# Shaping a minibinder for acetyl-CoA carboxylase

The target is acetyl-CoA carboxylase from Lactobacillaceae.

Target sequence: MNNDLKLITTRLDAGFKRQDQVRYQVVIANDPYDQTYNFFLNYQHRNRRLKSHPLHSVRNYSLTYLERLIQGLRAHTQLSFEFVGFTGQRWPTSQRRIQSRRLNDE

Starting binder: MSLLEKLIEALKEAEAKQKAAGNPNIKIDGDTLIFKVPPEVAQQFKDNLDVNVSYSGLVVVNPDKLSEKQLRALAKMLRENGVDIPAELAAQ

Structure prediction before any mutation:
């Protein structure tokens, strides 16, 4: 397991607790200013403010690398993923559009 | 036009102005706002709003998940940090 994936999964497991009425989601945000990919564990208890825990900032700024990292993370967790800052981009290997929150909120 | 719609349009105009000036630190990606500030400023956004904040000061917010009170707070805090948002959007 590479170091980025190990950090993300370790921190994800530390922050995730199965609880009634709590929605968990992994958010991946593109930081074009520092050229990093930023991972968050977001959760929201019903009728409460959204809480966000930063998991890791990936410094390898390659979509090919990110695609492989996401494949590894999807093998580890059943949580939904949301990608922010990737509008109009496609995964290099699969050629699928990178999902945005609004397009996948059905 | 709703407060949300007015704020989104104002943010798109602010982004365009920053790009023209050559110093962008704010981006609208679809209907999501992404901006970069010093980490201590980003923490102020996190303390007052439903936002994601990275260790390095990236702030990510989905304005359509904010209440009108939170939208006005967002507009106010952005203005305090130099984003050209009309003052009426920040008014309580």

All structures and binding outcomes here are computed, not measured.

## The central strands and their flanking loops

The first mutant carries glutamate in place of Leu49, alanine in place of Val51 and threonine in place of Asn52. I'd call it a predicted loser against the starting binder, our initial reference. Thr52 keeps asparagine's contacts, but the binder's backbone at 46, 47 and 49 loses its hydrogen bonds to target Arg49, suggesting a disturbed loop.

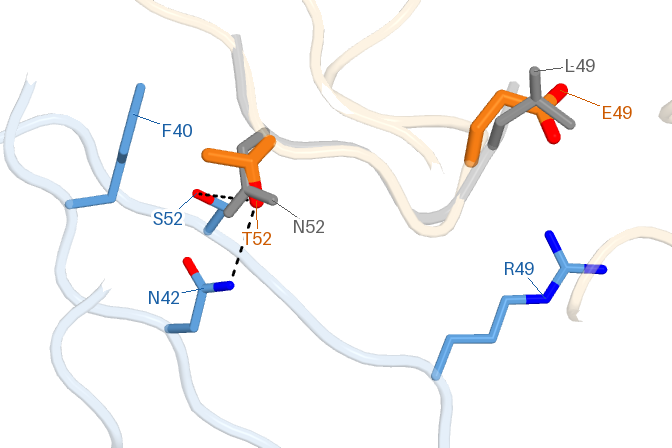
Threonine in place of Asn52 and glutamate in place of Leu49, with old side chains gray, new ones orange, and target Phe40, Asn42, Arg49 and Ser52 blue. In every panel, a dashed line is a polar contact in that particular model; the text goes by what most predictions agree on, which may be fewer bonds.

Next come tyrosine in place of Phe35, alanine in place of Lys36 and aspartate in place of Ser56. Predicted verdict: an equivalent binder, so the reference stays. Lys36's salt bridges to target Asp31 and Asp34 disappear, perhaps offset by one from Asp56 to target Arg59.

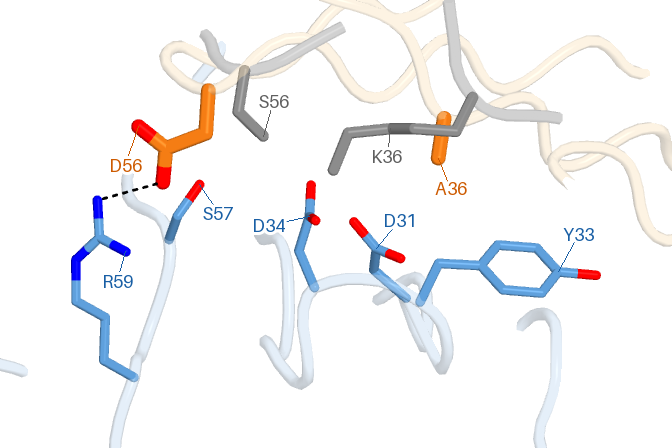
Alanine in place of Lys36 and aspartate in place of Ser56, with target Asp31, Asp34 and Arg59.

Lysine in place of Ile34 makes for a far worse predicted binder. Isoleucine rests against target Val84, whereas the mutant cannot be placed reliably. This greasy contact probably tolerates a charge poorly.

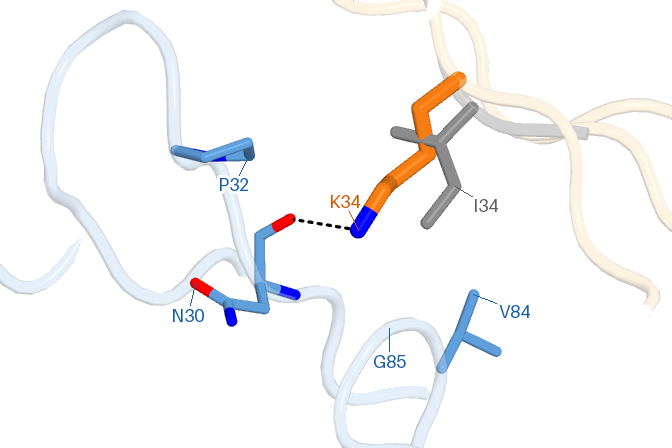
Lysine in place of Ile34, with target Pro32 and Val84.

With glutamate in place of Asp50 and arginine in place of Leu58, predicted affinity trails the reference's by far. Arg58 pairs with target Asp31 and Asp34, but salt bridges vanish from Lys36 to target Asp31 and from position 50 to target Arg49. New charge pairs may not repay those they displace.

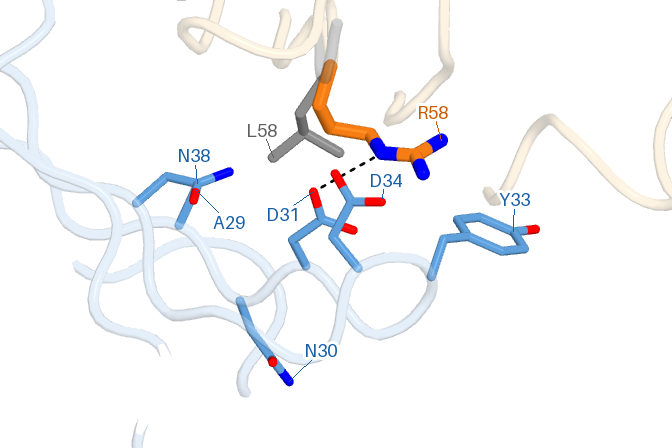
Arginine in place of Leu58, with target Asp31, Tyr33 and Asp34.

## Across the target's sheet, from Arg101 to Tyr33

With methionine in place of Asn62, the binder likely ranks above the reference, and becomes the new one. Asparagine has no stable partner, while methionine lies against target Val27 and Arg101, and binder Asp64 gains a salt bridge to that arginine. The flexible, nonpolar chain seems to cover unused surface, outweighing lost backbone bonds to target Arg49.

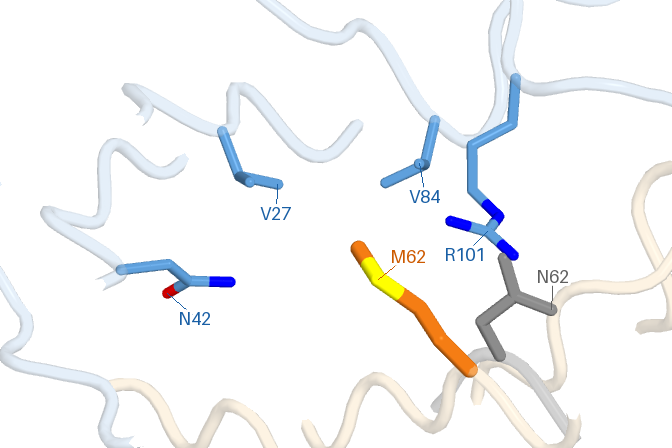
Methionine in place of Asn62, with target Val27 and Arg101.

With serine in place of Asn52 and phenylalanine in place of Leu58, modelled engagement intensifies, and both are kept. Serine preserves the hydrogen bonds to target Asn42 and Ser52. Where leucine touches target Asp31 and Asn38, phenylalanine also reaches Ala29, Tyr33 and Phe40. The broader ring is a plausible cause, though neither mutation is tested alone.

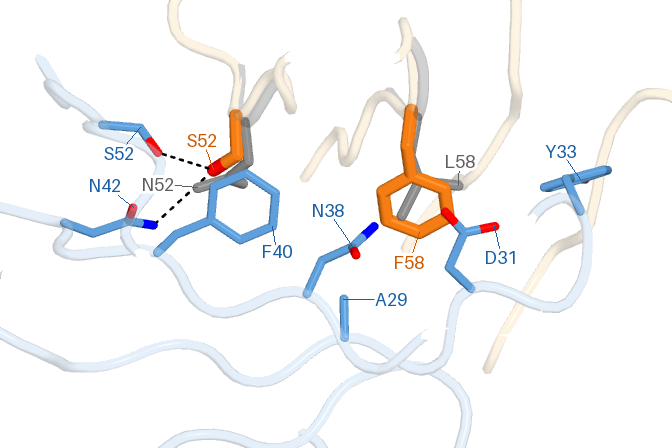
Phenylalanine in place of Leu58 and serine in place of Asn52, with target Ala29, Tyr33, Phe40 and Asn42.

I'd call proline in place of Ile26, valine in place of Thr32 and histidine in place of Asn48 a predicted winner, and all three join the reference. Val32 keeps threonine's contact with target Val84 and adds Arg101. Pro26 and His48 only graze the target, but binder residues 23 to 25 settle around target Tyr33. Both nonpolar packing and a stiffer loop could contribute.

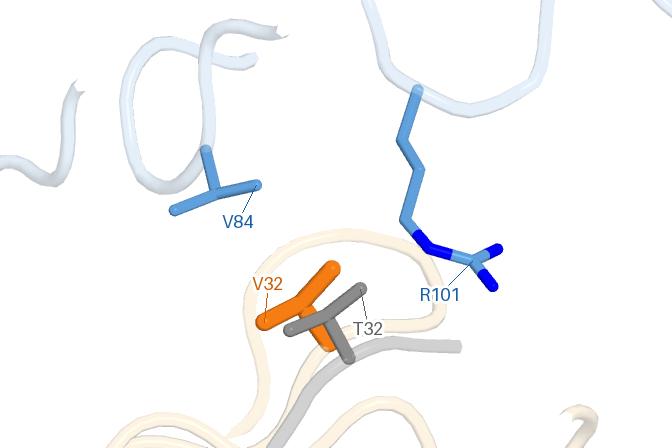
Valine in place of Thr32, with target Val84 and Arg101.

Now take tyrosine in place of Asp29, valine in place of Ser54 and isoleucine in place of Phe58. Predicted verdict: a severely impaired binder. No dependable arrangement emerges, so the cause is uncertain. The mutations remove both the phenylalanine ring and a carboxylate that hydrogen-bonds to the backbone of target Gly85, Phe86 and Thr87.

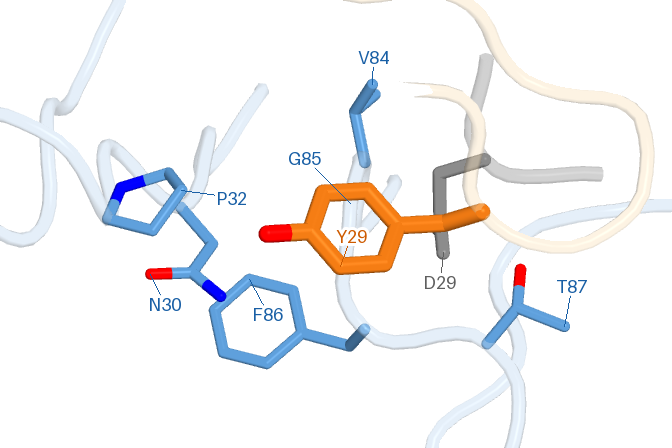
Tyrosine in place of Asp29, with target Gly85, Phe86 and Thr87.

Threonine in place of Asn25, leucine in place of Pro26 and glutamate in place of Ala87 make for a worse predicted binder. Position 87 stays off the interface. Thr25 only brushes target Tyr33, against which asparagine rests, and binder Asn23 and Pro24 lose their contacts with that residue. The loop's shape appears to matter.

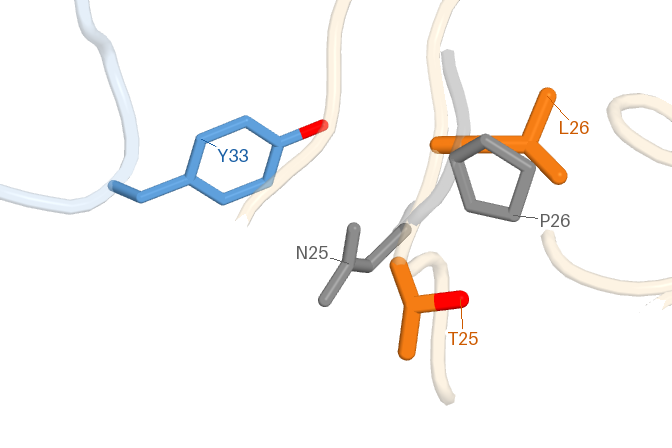
Threonine in place of Asn25 and leucine in place of Pro26, with target Tyr33.

The affinity expected from valine in place of Asn25, isoleucine in place of Lys36 and asparagine in place of Ser52 falls far short of the reference's. Asn52 keeps serine's hydrogen bonds, but Val25 slips from target Tyr33 and Ile36 cannot pair with target Asp34. Since an earlier mutant tolerates losing Lys36, that salt bridge may be only part of the explanation.

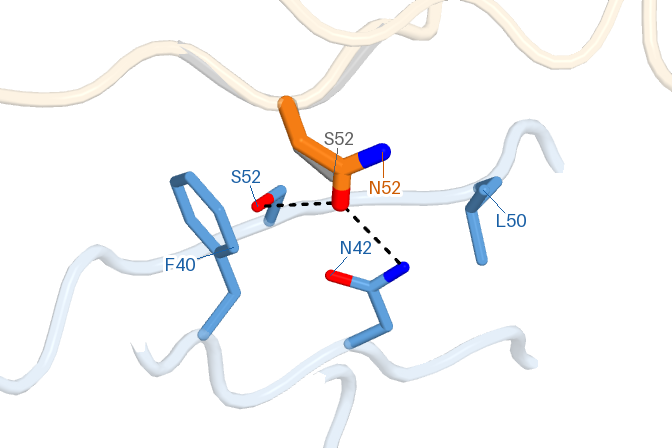
Asparagine in place of Ser52, with target Phe40, Asn42 and Ser52.

## Around the target's Gly85, Val27 and Arg49

With methionine in place of Asp29 and tryptophan in place of Lys46, the binder is predicted to rank below the reference. Met29 still touches target Gly85 but forfeits aspartate's hydrogen bonds to that loop. Trp46 gains target His53 while losing a backbone bond to Arg49. Added bulk apparently fails to replace these polar links.

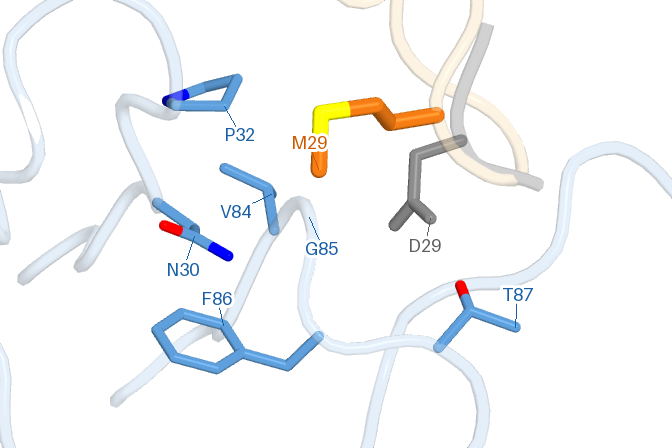
Methionine in place of Asp29, with target Gly85, Phe86 and Thr87.

With leucine in place of Asn25 and glutamine in place of Met62, computed engagement wanes sharply. Leu25 exchanges packing against target Tyr33 for a backbone hydrogen bond. Gln62 bonds to target Glu82 but abandons Val27 and Arg101. Like the original asparagine, it may be too polar for this patch.

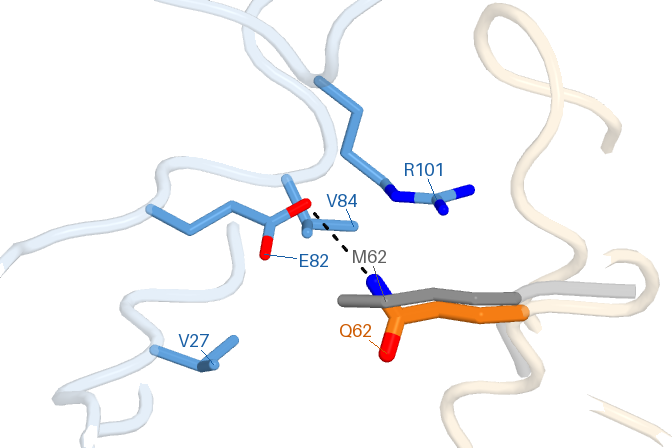
Glutamine in place of Met62, with target Val27, Glu82 and Arg101.

I'd call tyrosine in place of Asp50, alanine in place of Ser52 and leucine in place of Val53 a predicted loser by a wide margin. Tyr50 still touches target Leu50 but gives up aspartate's hydrogen bonds and its salt bridge to target Arg49. Ala52 lacks the hydroxyl that bonds to target Asn42 and Ser52, while position 53 remains peripheral. Stripping this polar network probably explains the drop.

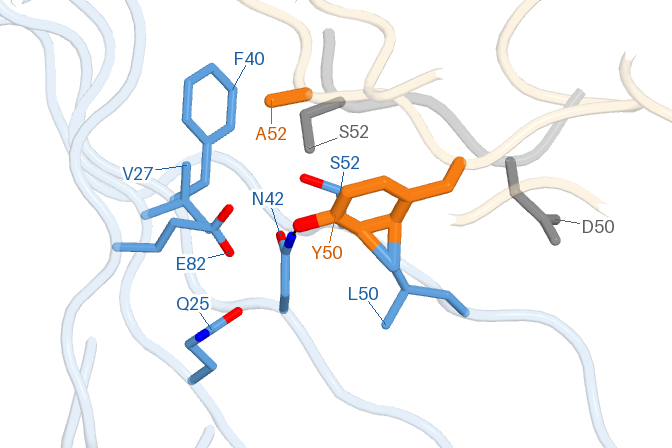
Tyrosine in place of Asp50 and alanine in place of Ser52, with target Phe40, Asn42, Leu50 and Ser52.

Consider isoleucine in place of Lys36, glutamate in place of Leu49 and tyrosine in place of Met62. Predicted verdict: a greatly impaired binder. The original residues contact target Asp34, Arg49 and Val27, respectively, but the mutant complex is too uncertain to show which change matters.

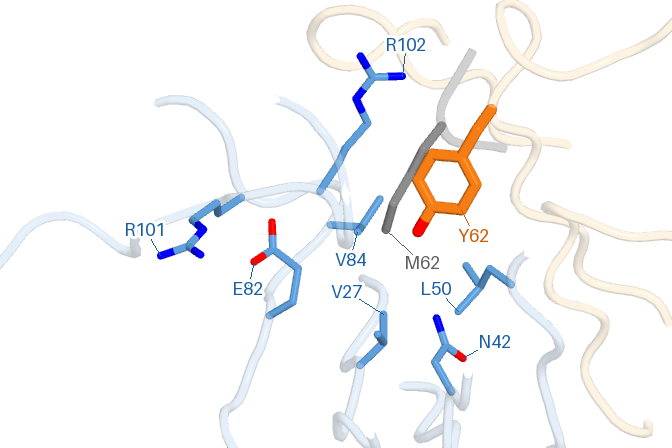
Tyrosine in place of Met62, with target Val27, Val84 and Arg101.

## The binder's turn at Gly30 and the nearby loop

Aspartate in place of Gly30 makes for a worse binder in the model. Glycine merely skims target Thr87, whereas aspartate forms a salt bridge with target Arg102. Elsewhere, Asn23 loses target Tyr33, and Asp50 its hydrogen bond to target Leu50. The turn may need glycine's backbone freedom more than another charge pair.

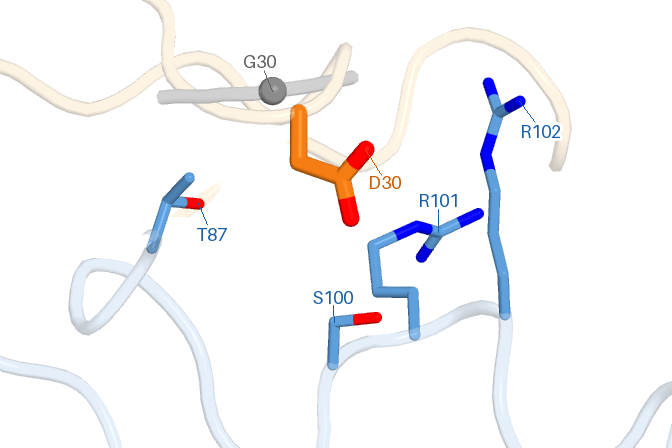
Aspartate in place of Gly30, with target Thr87 and Arg102.

With serine in place of Asn23, leucine in place of Asp31 and isoleucine in place of Phe58, predicted affinity lags far behind the reference's. Ser23 lets go of target Pro32 and Tyr33. Leu31 spreads along target residues 101 to 103 but sacrifices the salt bridge to Arg101, and Ile58 misses target Ala29 and Asn38. Any of these losses could contribute.

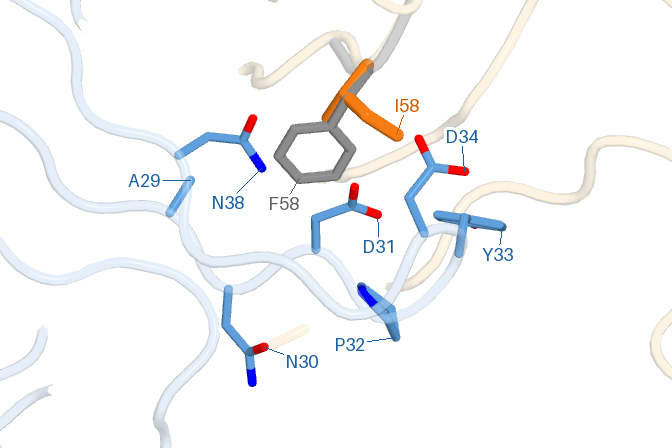
Isoleucine in place of Phe58, with target Ala29, Asp31, Tyr33 and Asn38.

With leucine in place of Pro26 and methionine in place of Asp47, the binder is expected to rank below the reference. Leu26 gains a backbone bond to target Tyr33, but binder residues 23 to 25 lose contacts there, and Met47 no longer holds target Arg49. Both mutants with Leu26 disturb the same loop, hinting that proline organizes it.

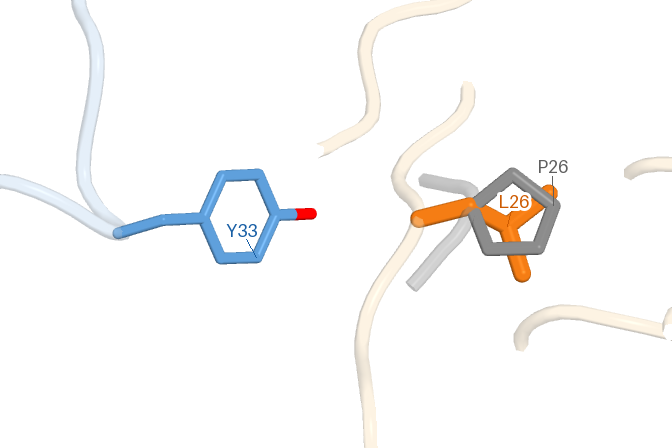
Leucine in place of Pro26, with target Tyr33.

## The whole interface

The best design carries Pro26, Val32, His48, Ser52, Phe58 and Met62. It is predicted to bind far better than the starting binder, with a confidently modelled interface.

Final sequence: MSLLEKLIEALKEAEAKQKAAGNPNPKIDGDVLIFKVPPEVAQQFKDHLDVSVSYSGFVVVMPDKLSEKQLRALAKMLRENGVDIPAELAAQ

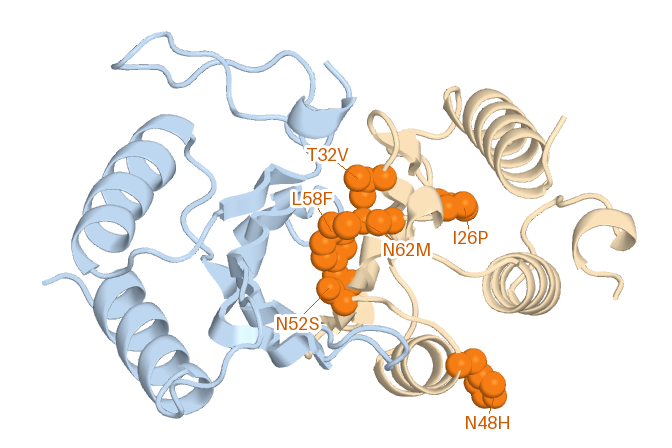
The final complex, with the target pale blue, the binder pale orange and side chains that differ from the start as orange spheres.

The predictions favor nonpolar side chains across the target's sheet and adjoining loops. The clearest evidence, from single mutations, supports methionine at 62 against target Val27 and Arg101, and isoleucine over lysine at 34. Combined mutations support valine at 32 beside target Val84, and phenylalanine at 58 spanning target Ala29, Asp31, Tyr33 and Asn38.

Around that center, they favor well-placed polar groups, although the evidence again comes from combinations: Asp29 for the target's Gly85 to Thr87 backbone, Asp31 for target Arg101, Asp50 for target Arg49, and a small hydrogen-bonding residue at 52 for target Asn42 and Ser52. Lys36 complements target Asp34 but is not always required. Asn23, Asn25 and Pro26 appear to keep the binder's loop fitted to target Tyr33.

The predictions discourage lysine at 34, aspartate in place of Gly30, polar amides at 62, and trading hydrogen-bonding side chains for hydrophobic bulk. An extra salt bridge is no guarantee of better predicted binding when established contacts are lost with it.